User: The target is an EfeO-type cupredoxin-like domain-containing protein from Methylocystis: MIFGTKLSLRAYVLAALAASTPLSAEDVAEVSIQNSAFEPADVNVKSGTRVLFHNKDQVPHSIVGETGGREIFRSPDQVGEEETYAVVLSNIGEVNYYCGVHPGMKGKISVSK

The starting antibody Fv, numbered sequentially along each chain, is: VH: QVQLVQSGAEVKKPGSSVKVSCKASGGDFSMYAISWVRQAPGQGLEWMGWILPFRDKTNYAQKFQGRVIITADESSNTAYMELNSLKSEDTAVYYCAKPSGVTILGSGVKIVLMFRIWGQGTMVTVSS VL: DIVLTQTPLSLPVSLGDQASISCRSSQSLLDSKGNTWLHWYLQKPGQSPKLLIYKVSRRYSGVPDRFSGSGSGTDFTLKISRVEAEDLGVYFCSQDTNDNGATFGAGTKLELK

Computed backbone of the complex, before any changes:
Amino acid sequence: MIFGTKLSLRAYVLAALAASTPLSAEDVAEVSIQNSAFEPADVNVKSGTRVLFHNKDQVPHSIVGETGGREIFRSPDQVGEEETYAVVLSNIGEVNYYCGVHPGMKGKISVSK
Amino acid sequence: QVQLVQSGAEVKKPGSSVKVSCKASGGDFSMYAISWVRQAPGQGLEWMGWILPFRDKTNYAQKFQGRVIITADESSNTAYMELNSLKSEDTAVYYCAKPSGVTILGSGVKIVLMFRIWGQGTMVTVSS
Amino acid sequence: DIVLTQTPLSLPVSLGDQASISCRSSQSLLDSKGNTWLHWYLQKPGQSPKLLIYKVSRRYSGVPDRFSGSGSGTDFTLKISRVEAEDLGVYFCSQDTNDNGATFGAGTKLELK
């Protein structure tokens, strides 16, 4: 009896038991931005996973992702303290990402099947 | 550059229900937590609850439990607040607002309730 | 629920005056990670509220430096060093310390004498 709960639900549901796994844990990867660093800097996700960046620094940051030098995504220029930015990555491969203001802040997202 | 636009003013009779809409533009609507806050004439602000469309997760203020239903429609980027069993003291301006960040921790959700973006407000008047 | 008590409820001023608004919480707003979740909003006549100060003392983007917030634990203050006409309106403190939602103070109306 899995249905009712899973609808892209963007979330949910439990039943008596171990019948449903937490969908949310498998469809979101969180990256914190703190002390001018991405934590974790390197993430491995399955295709279609949402990567959620959360800025915990007082200064604003941005997130720019590239593959082969080509921009794949770009957050607003200022993701402020306690704000989040999310991106869904479906193409298999690697995305190198960095902060547009602080080029030494960088990491990698590996997207697999 | 997120904007929130609400439905127009409503006049309702006691005992009826009202459903206010809040259409969002810009950004990733699935990851917006949309919160509802009301303000009675000449009074302060009351938080009513929020929805995160991702996972269809809701949280309601205890005062409104059982009377408020907050929903979202991702296909139209619209959140709704329905308040049932209306009384004259429910006369207020109803705001939708976007809180700050979202944290996903396993199956849990934490929302930072600092309201950076507000809709224009919807006046709901409850009178016989 | 955490109750926020603002004083005064009405604050008559002349332009150029310093203004000081108090917000007192029924319990500490300091969380286990050292964050204090106390915020200030300004609502000008006929407008929606606008975020002014967050986490006690952080000015939101575009807020003039004549606004400052201070305090800790249960006692907080918003100060305006030089009141200008555009500062008139109602000031609300708010908190979201627990995962039980947000609460607001009753408001302080800043108005001309």
């Amino acid at each position: 009896m899995i249905f009712g709960t899973k609808l892209s639900l963007r979330a949910y549901v439990l039943a008596a038991l171990a019948a449903s796994t937490p969908l949310s844990a498998e469809d979101v990867a969180e990256v914190s931005i703190q002390n001018s660093a991405f934590e974790p800097a390197d993430v491995n996700v399955k295709s279609g996973t949402r990567v959620l960046f959360h800025n915990k620094d007082q200064v604003p940051h941005s997130i720019v992702g590239e593959t082969g030098g080509r921009e794949i995504f770009r957050s607003p220029d200022q993701v402020g303290e306690e704000e989040t930015y999310a991106v869904v990555l479906s193409n298999i491969g690697e995305v190198n990402y960095y902060c547009g203001v602080h080029p030494g802040m960088k990491g990698k997202i590996s997207v697999s099947k | 550059q997120v904007q929130l636009v609400q439905s127009g003013a409503e006049v309702k009779k006691p005992g009826s229900s009202v459903k206010v809409s809040c259409k969002a533009s810009g950004g990733d609507f699935s990851m917006y937590a949309i919160s509802w806050v009301r303000q009675a004439p000449g009074q302060g602000l009351e938080w009513m609850g929020w929805i995160l469309p991702f996972r269809d997760k809701t949280n309601y203020a205890q005062k409104f439990q059982g009377r408020v239903i907050i929903t979202a429609d991702e296909s139209s980027n619209t959140a709704y607040m329905e308040l049932n069993s209306l009384k004259s003291e429910d006369t207020a301006v109803y705001y939708c607002a976007k809180p700050s960040g979202v944290t996903i921790l396993g199956s849990g959700v934490k929302i930072v309730l600092m309201f950076r973006i507000w809709g224009q407000g919807t006046m709901v008047t409850v009178s016989s | 629920d955490i109750v926020l008590t603002q004083t005064p409820l009405s604050l008559p001023v002349s332009l150029g005056d310093q203004a000081s608004i108090s917000c007192r919480s029924s319990q500490s707003l300091l969380d286990s990670k050292g964050n204090t979740w106390l915020h200030w909003y300004l609502q000008k006549p006929g407008q929606s509220p606008k975020l002014l100060i967050y986490k006690v003392s952080r000015r939101y983007s575009g807020v003039p430096d004549r606004f400052s917030g201070s305090g800790s634990g249960t006692d907080f203050t918003l100060k305006i060093s030089r009141v200008e006409a555009e500062d008139l309106g109602v000031y609300f403190c708010s908190q979201d310390t627990n995962d039980n939602g947000a609460t607001f103070g009753a408001g302080t109306k800043l108005e001309l004498k």

Where do they meet?

Expert: All structures here, and all judgments of binding, are computed rather than measured. The heavy chain covers target strand residues including Val28, Arg50, Leu52 and His54. Both chains meet the target's acidic Glu81, Glu82 and Glu83. The starting Fv is the first template.

User: Describe how heavy T103D/R116M binds.

Expert: It is predicted to bind like the template, which stays. Asp103 keeps threonine's hydrogen bond to target His54 and pairs with target Lys56, but sits near the like-charged target Glu30. Met116 still rests against target Glu83 but loses arginine's salt bridge. Gains and losses may cancel.

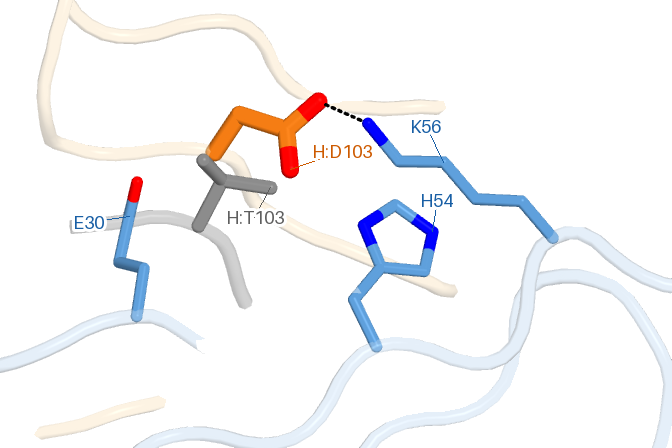
Heavy T103D beside target Glu30, His54 and Lys56, with the old side chain gray, the new orange and the target blue. These views use one predicted model apiece and draw its polar contacts as dashes; some don't hold up in repeat predictions, and the text doesn't count them.

User: How does heavy S100A compare in affinity?

Expert: It outperforms the template in prediction and replaces it. In CDR-H3, Ser100 only grazes target Glu82, whereas Ala100 nestles against target Glu83 and makes a backbone hydrogen bond with target Thr84. Heavy Gly101 loses its bond to target Glu82. Removing the hydroxyl may let the loop settle better.

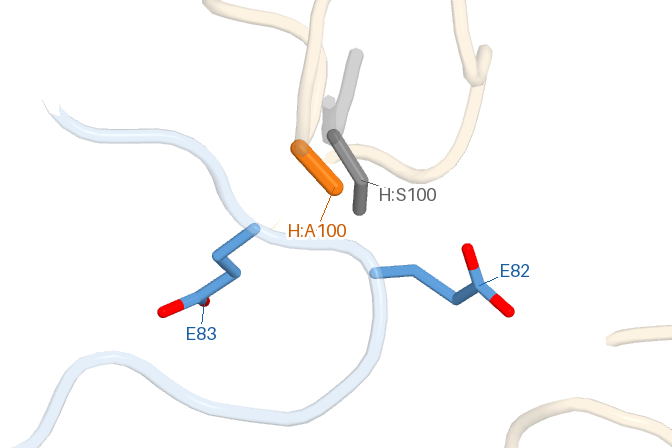
Heavy S100A with target Glu82 and Glu83.

User: Is light Y54F/R58G a gain-of-binding design?

Expert: No, it is predicted to lose binding and is dropped. In CDR-L2, Phe54 lacks tyrosine's hydrogen bond to target Glu81, and Gly58 gives up arginine's salt bridge to it. That carboxylate probably needs polar partners.

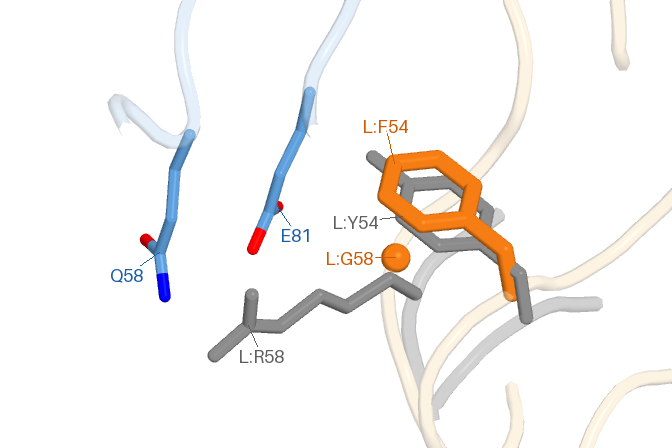
Light Y54F/R58G with target Gln58 and Glu81.

User: Describe heavy L113F with light D99N.

Expert: Modelled binding stays about level, so the template stands. Neither CDR3 position holds a lasting target contact before or after.

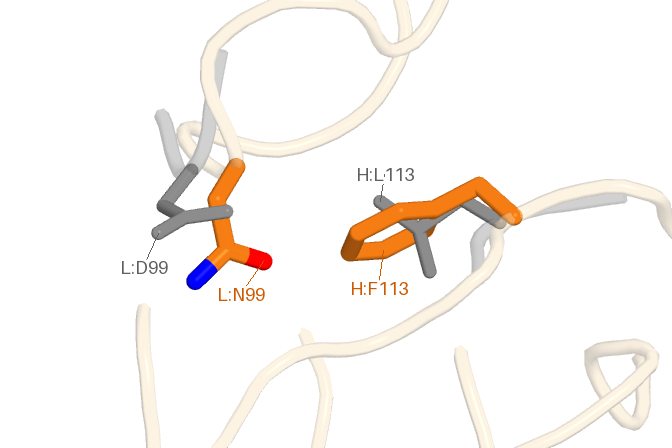
Heavy L113F and light D99N, with the old binder overlaid on the new pose and no target residue near enough to draw.

User: How does heavy V112I/M114I compare?

Expert: Its predicted affinity closely matches the template, which remains. The old CDR-H3 residues brush target Glu82; both isoleucines press against it, and Ile112 reaches target His54. Extra nonpolar contact with this polar surface seems to add little.

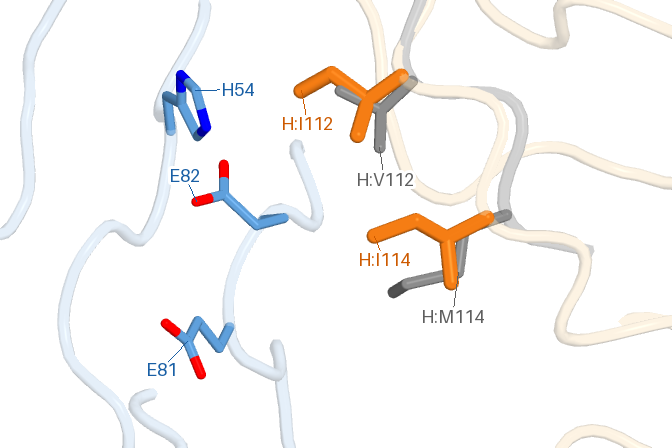
Heavy V112I/M114I with target His54, Glu81 and Glu82.

User: Does heavy A100N with light W37Y gain binding?

Expert: No, predicted binding falls sharply, and the pair is discarded. In the template, heavy Ala100 lies against target Glu83 and light framework Trp37 against target Glu82. The variant has no reliable pose, so its contacts cannot explain the loss.

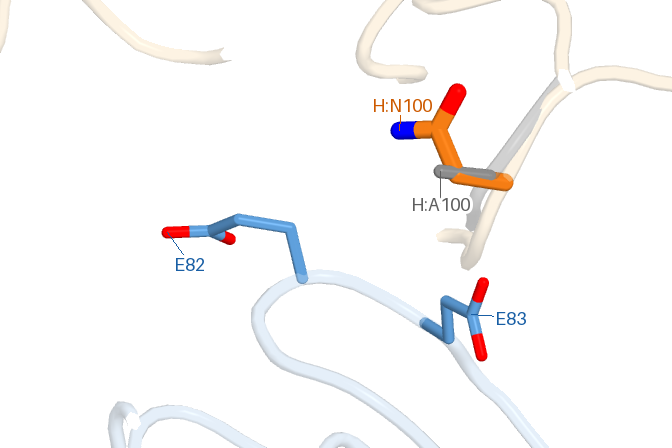
Heavy A100N overlaid on the earlier pose, with target Glu82 and Glu83.

User: Describe heavy F54W/G106N.

Expert: It is expected to bind more weakly and is set aside. In CDR-H2, Trp54 keeps phenylalanine's contacts with target Val28 and Arg50 but not Asp27, while CDR-H3 position 106 stays peripheral. The binder shifts, and heavy Asp28 loses its salt bridge to target Arg50, perhaps because of the bulkier ring.

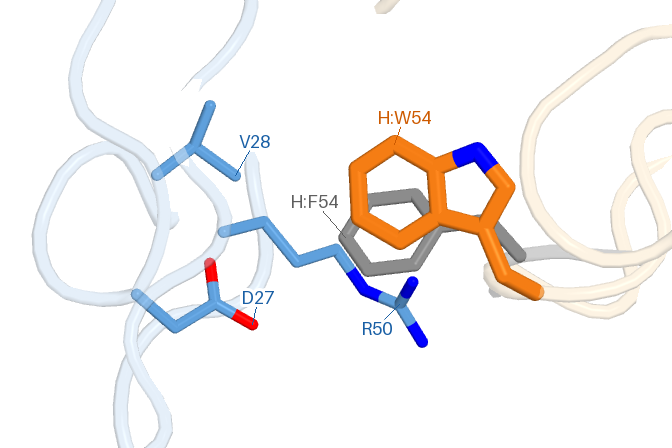
Heavy F54W with target Asp27, Val28 and Arg50.

User: How does heavy S30A/L105N compare?

Expert: It beats the template in predicted affinity and takes over. Ala30 in CDR-H1 grazes target Arg50, as serine does. Asn105 just reaches target Glu30, where leucine has no stable contact, and heavy Thr103 trades its hydrogen bond to target His54 for packing. These small changes do not clearly explain the gain.

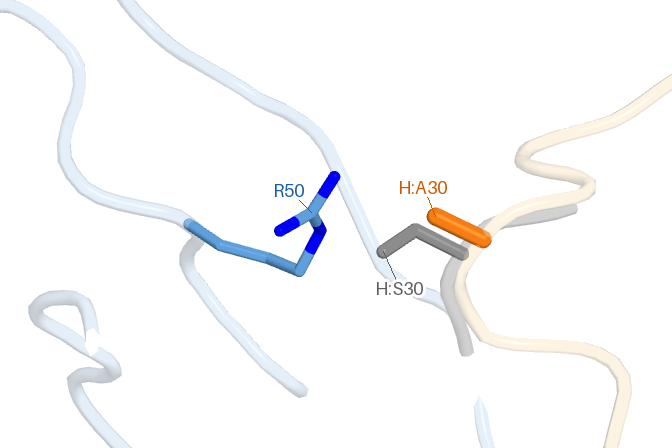
Heavy S30A with target Arg50.

User: Is heavy A30P/F54T a gain?

Expert: No, it loses a great deal of predicted binding and is dropped. Pro30 still skims target Arg50, but Thr54 gives up phenylalanine's snug contact with target Val28 and Arg50. Threonine may be too small, or proline may strain CDR-H1.

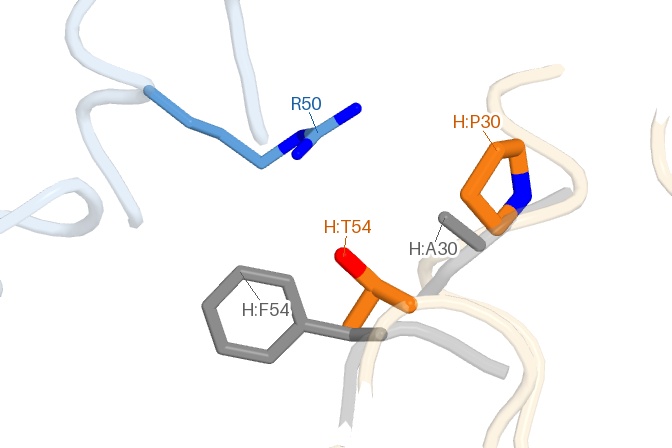
Heavy A30P/F54T with target Arg50, the old binder overlaid on the new pose.

User: Describe light W37Y alone.

Expert: It is modelled to bind far more weakly, so Trp37 stays. Tyrosine hardly reaches target Glu82, the pose moves, and heavy Val102 loses its backbone bond to target Thr84. The broad indole probably supports Glu82. This edit could also account for the loss when paired with heavy A100N.

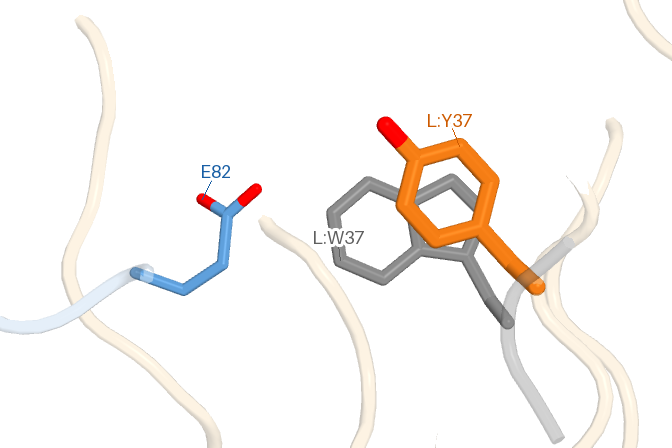
Light W37Y with target Glu82.

User: How does heavy A100P/R116K compare?

Expert: It falls short of the template in prediction and is not kept. Pro100 contacts target Glu82 and Glu83 but, lacking a backbone NH, forfeits alanine's bond to target Thr84. Lys116 keeps the salt bridge to target Glu83 without arginine's packing. Either could matter.

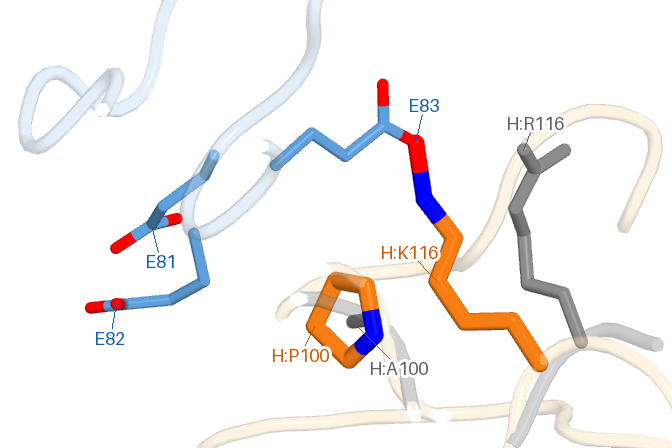
Heavy A100P/R116K with target Glu81, Glu82 and Glu83, the old binder overlaid on the new pose.

User: Does heavy F54L with light G101R gain binding?

Expert: Yes, it gains predicted binding and becomes the template. Heavy Leu54 keeps phenylalanine's contact with target Arg50 but releases target Val28. Light position 101, in CDR-L3, has no persistent contact either way. Leucine may fit better, or the added positive charge may suit the acidic site; contacts cannot settle it.

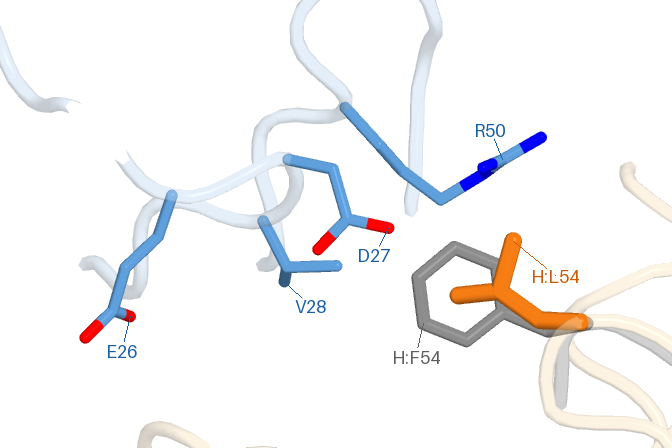
Heavy F54L with target Glu26, Asp27, Val28 and Arg50.

User: Describe heavy G101P/R116S.

Expert: It is predicted to bind much more weakly and is discarded. No dependable pose emerges. Proline may distort the loop where Gly101 skirts target Glu82 to Thr84, and serine cannot reproduce Arg116's salt bridge to target Glu83.

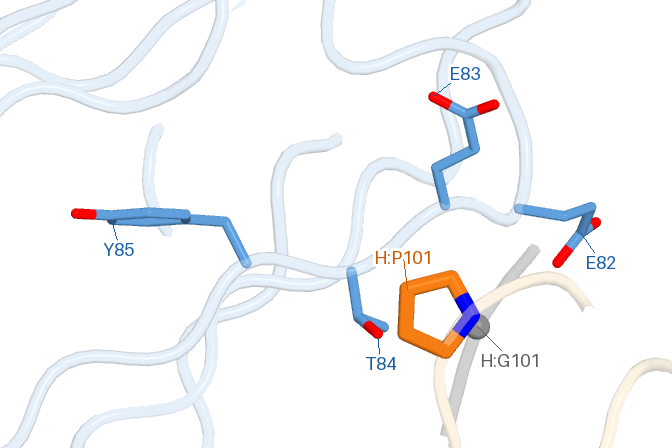
Heavy G101P overlaid on the earlier pose, with target Glu82, Glu83, Thr84 and Tyr85.

User: How does heavy L113F/M114I compare?

Expert: Its computed affinity is about that of the template, which stands. Position 113 stays clear of the target, and 114 merely swaps a glancing touch on target Glu81 for one on Glu82.

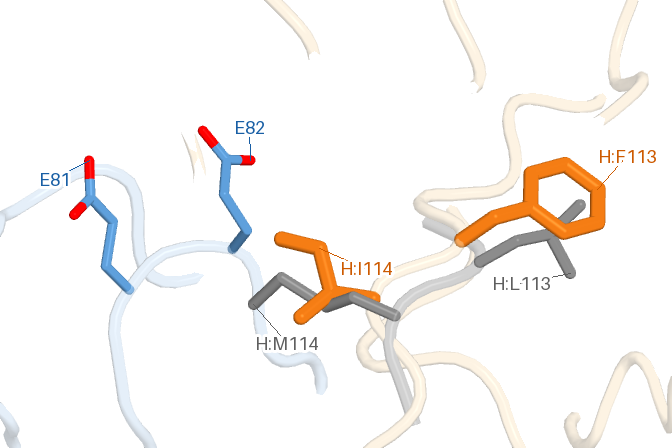
Heavy L113F/M114I with target Glu81 and Glu82.

User: Is heavy L54F/A100S a gain?

Expert: No, restoring these starting residues lowers predicted binding, so the template holds. Phe54 regains target Asp27 and Val28, and Ser100 keeps the backbone bond to target Thr84. Contacts do not explain the loss, though it fits alanine's earlier advantage.

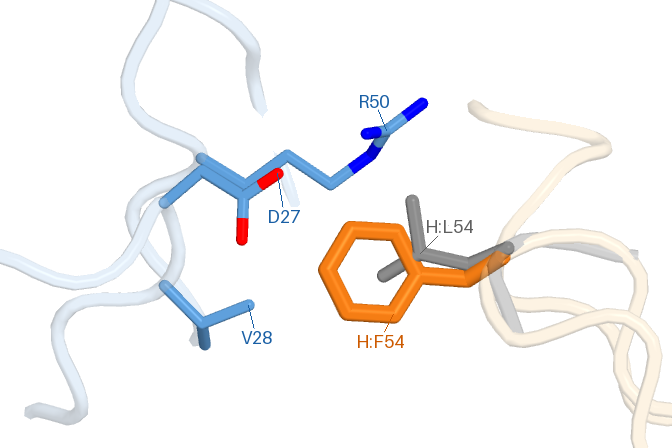
Heavy L54F with target Asp27, Val28 and Arg50.

User: Describe heavy M31I/V102H.

Expert: It is expected to bind far more weakly and is dropped. Flexible Met31 in CDR-H1 lies across target Arg50, Leu52 and Ala86, which branched Ile31 only brushes. His102 loses valine's backbone bond to target Thr84, and heavy Ala100 loses its own. Both edits may loosen the fit against the strands.

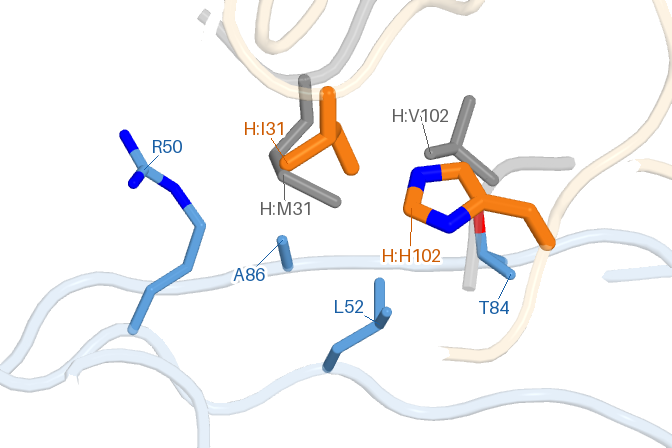
Heavy M31I/V102H with target Arg50, Leu52, Thr84 and Ala86.

User: Which design is best overall?

Expert: The one carrying heavy S30A/F54L/S100A/L105N and light G101R, predicted to bind far better than the start, with a confidently modelled interface: VH: QVQLVQSGAEVKKPGSSVKVSCKASGGDFAMYAISWVRQAPGQGLEWMGWILPLRDKTNYAQKFQGRVIITADESSNTAYMELNSLKSEDTAVYYCAKPAGVTINGSGVKIVLMFRIWGQGTMVTVSS VL: DIVLTQTPLSLPVSLGDQASISCRSSQSLLDSKGNTWLHWYLQKPGQSPKLLIYKVSRRYSGVPDRFSGSGSGTDFTLKISRVEAEDLGVYFCSQDTNDNRATFGAGTKLELK

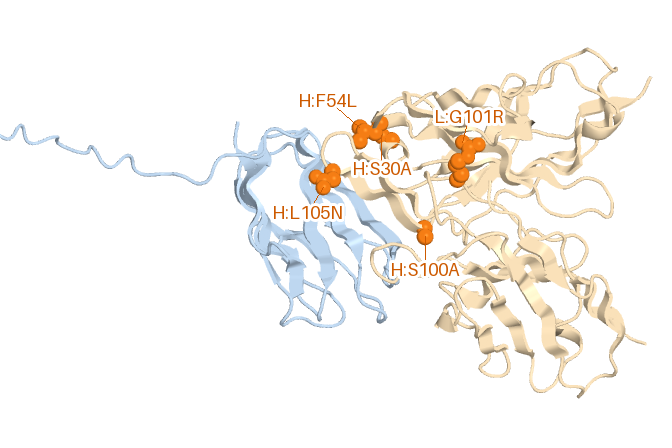
The final complex, with the target pale blue, the binder pale orange and the changed side chains as orange spheres.

User: What does this target want from a binder?

Expert: At the acidic loop, the predictions favor light Trp37 against target Glu82, with light Tyr54, Lys55 and Arg58 as polar and positive partners for target Glu81. Heavy Arg116 pairs with target Glu83, although methionine is tolerated there alongside T103D.

Along the strands, they favor small heavy Ala100 and backbone bonds from heavy 100 and 102 to target Thr84. Heavy Met31 and Leu54 supply flexible, medium-sized nonpolar side chains near target Arg50, while heavy Asp28 and Arg55 complement target Arg50 and Asp27. Heavy 112 to 114 accept the hydrophobic swaps tried.

They disfavor light W37Y most clearly. On evidence from paired edits only, also avoid stripping target Glu81 of its partners, proline at heavy 30, 100 or 101, tryptophan or threonine at heavy 54, and heavy M31I/V102H.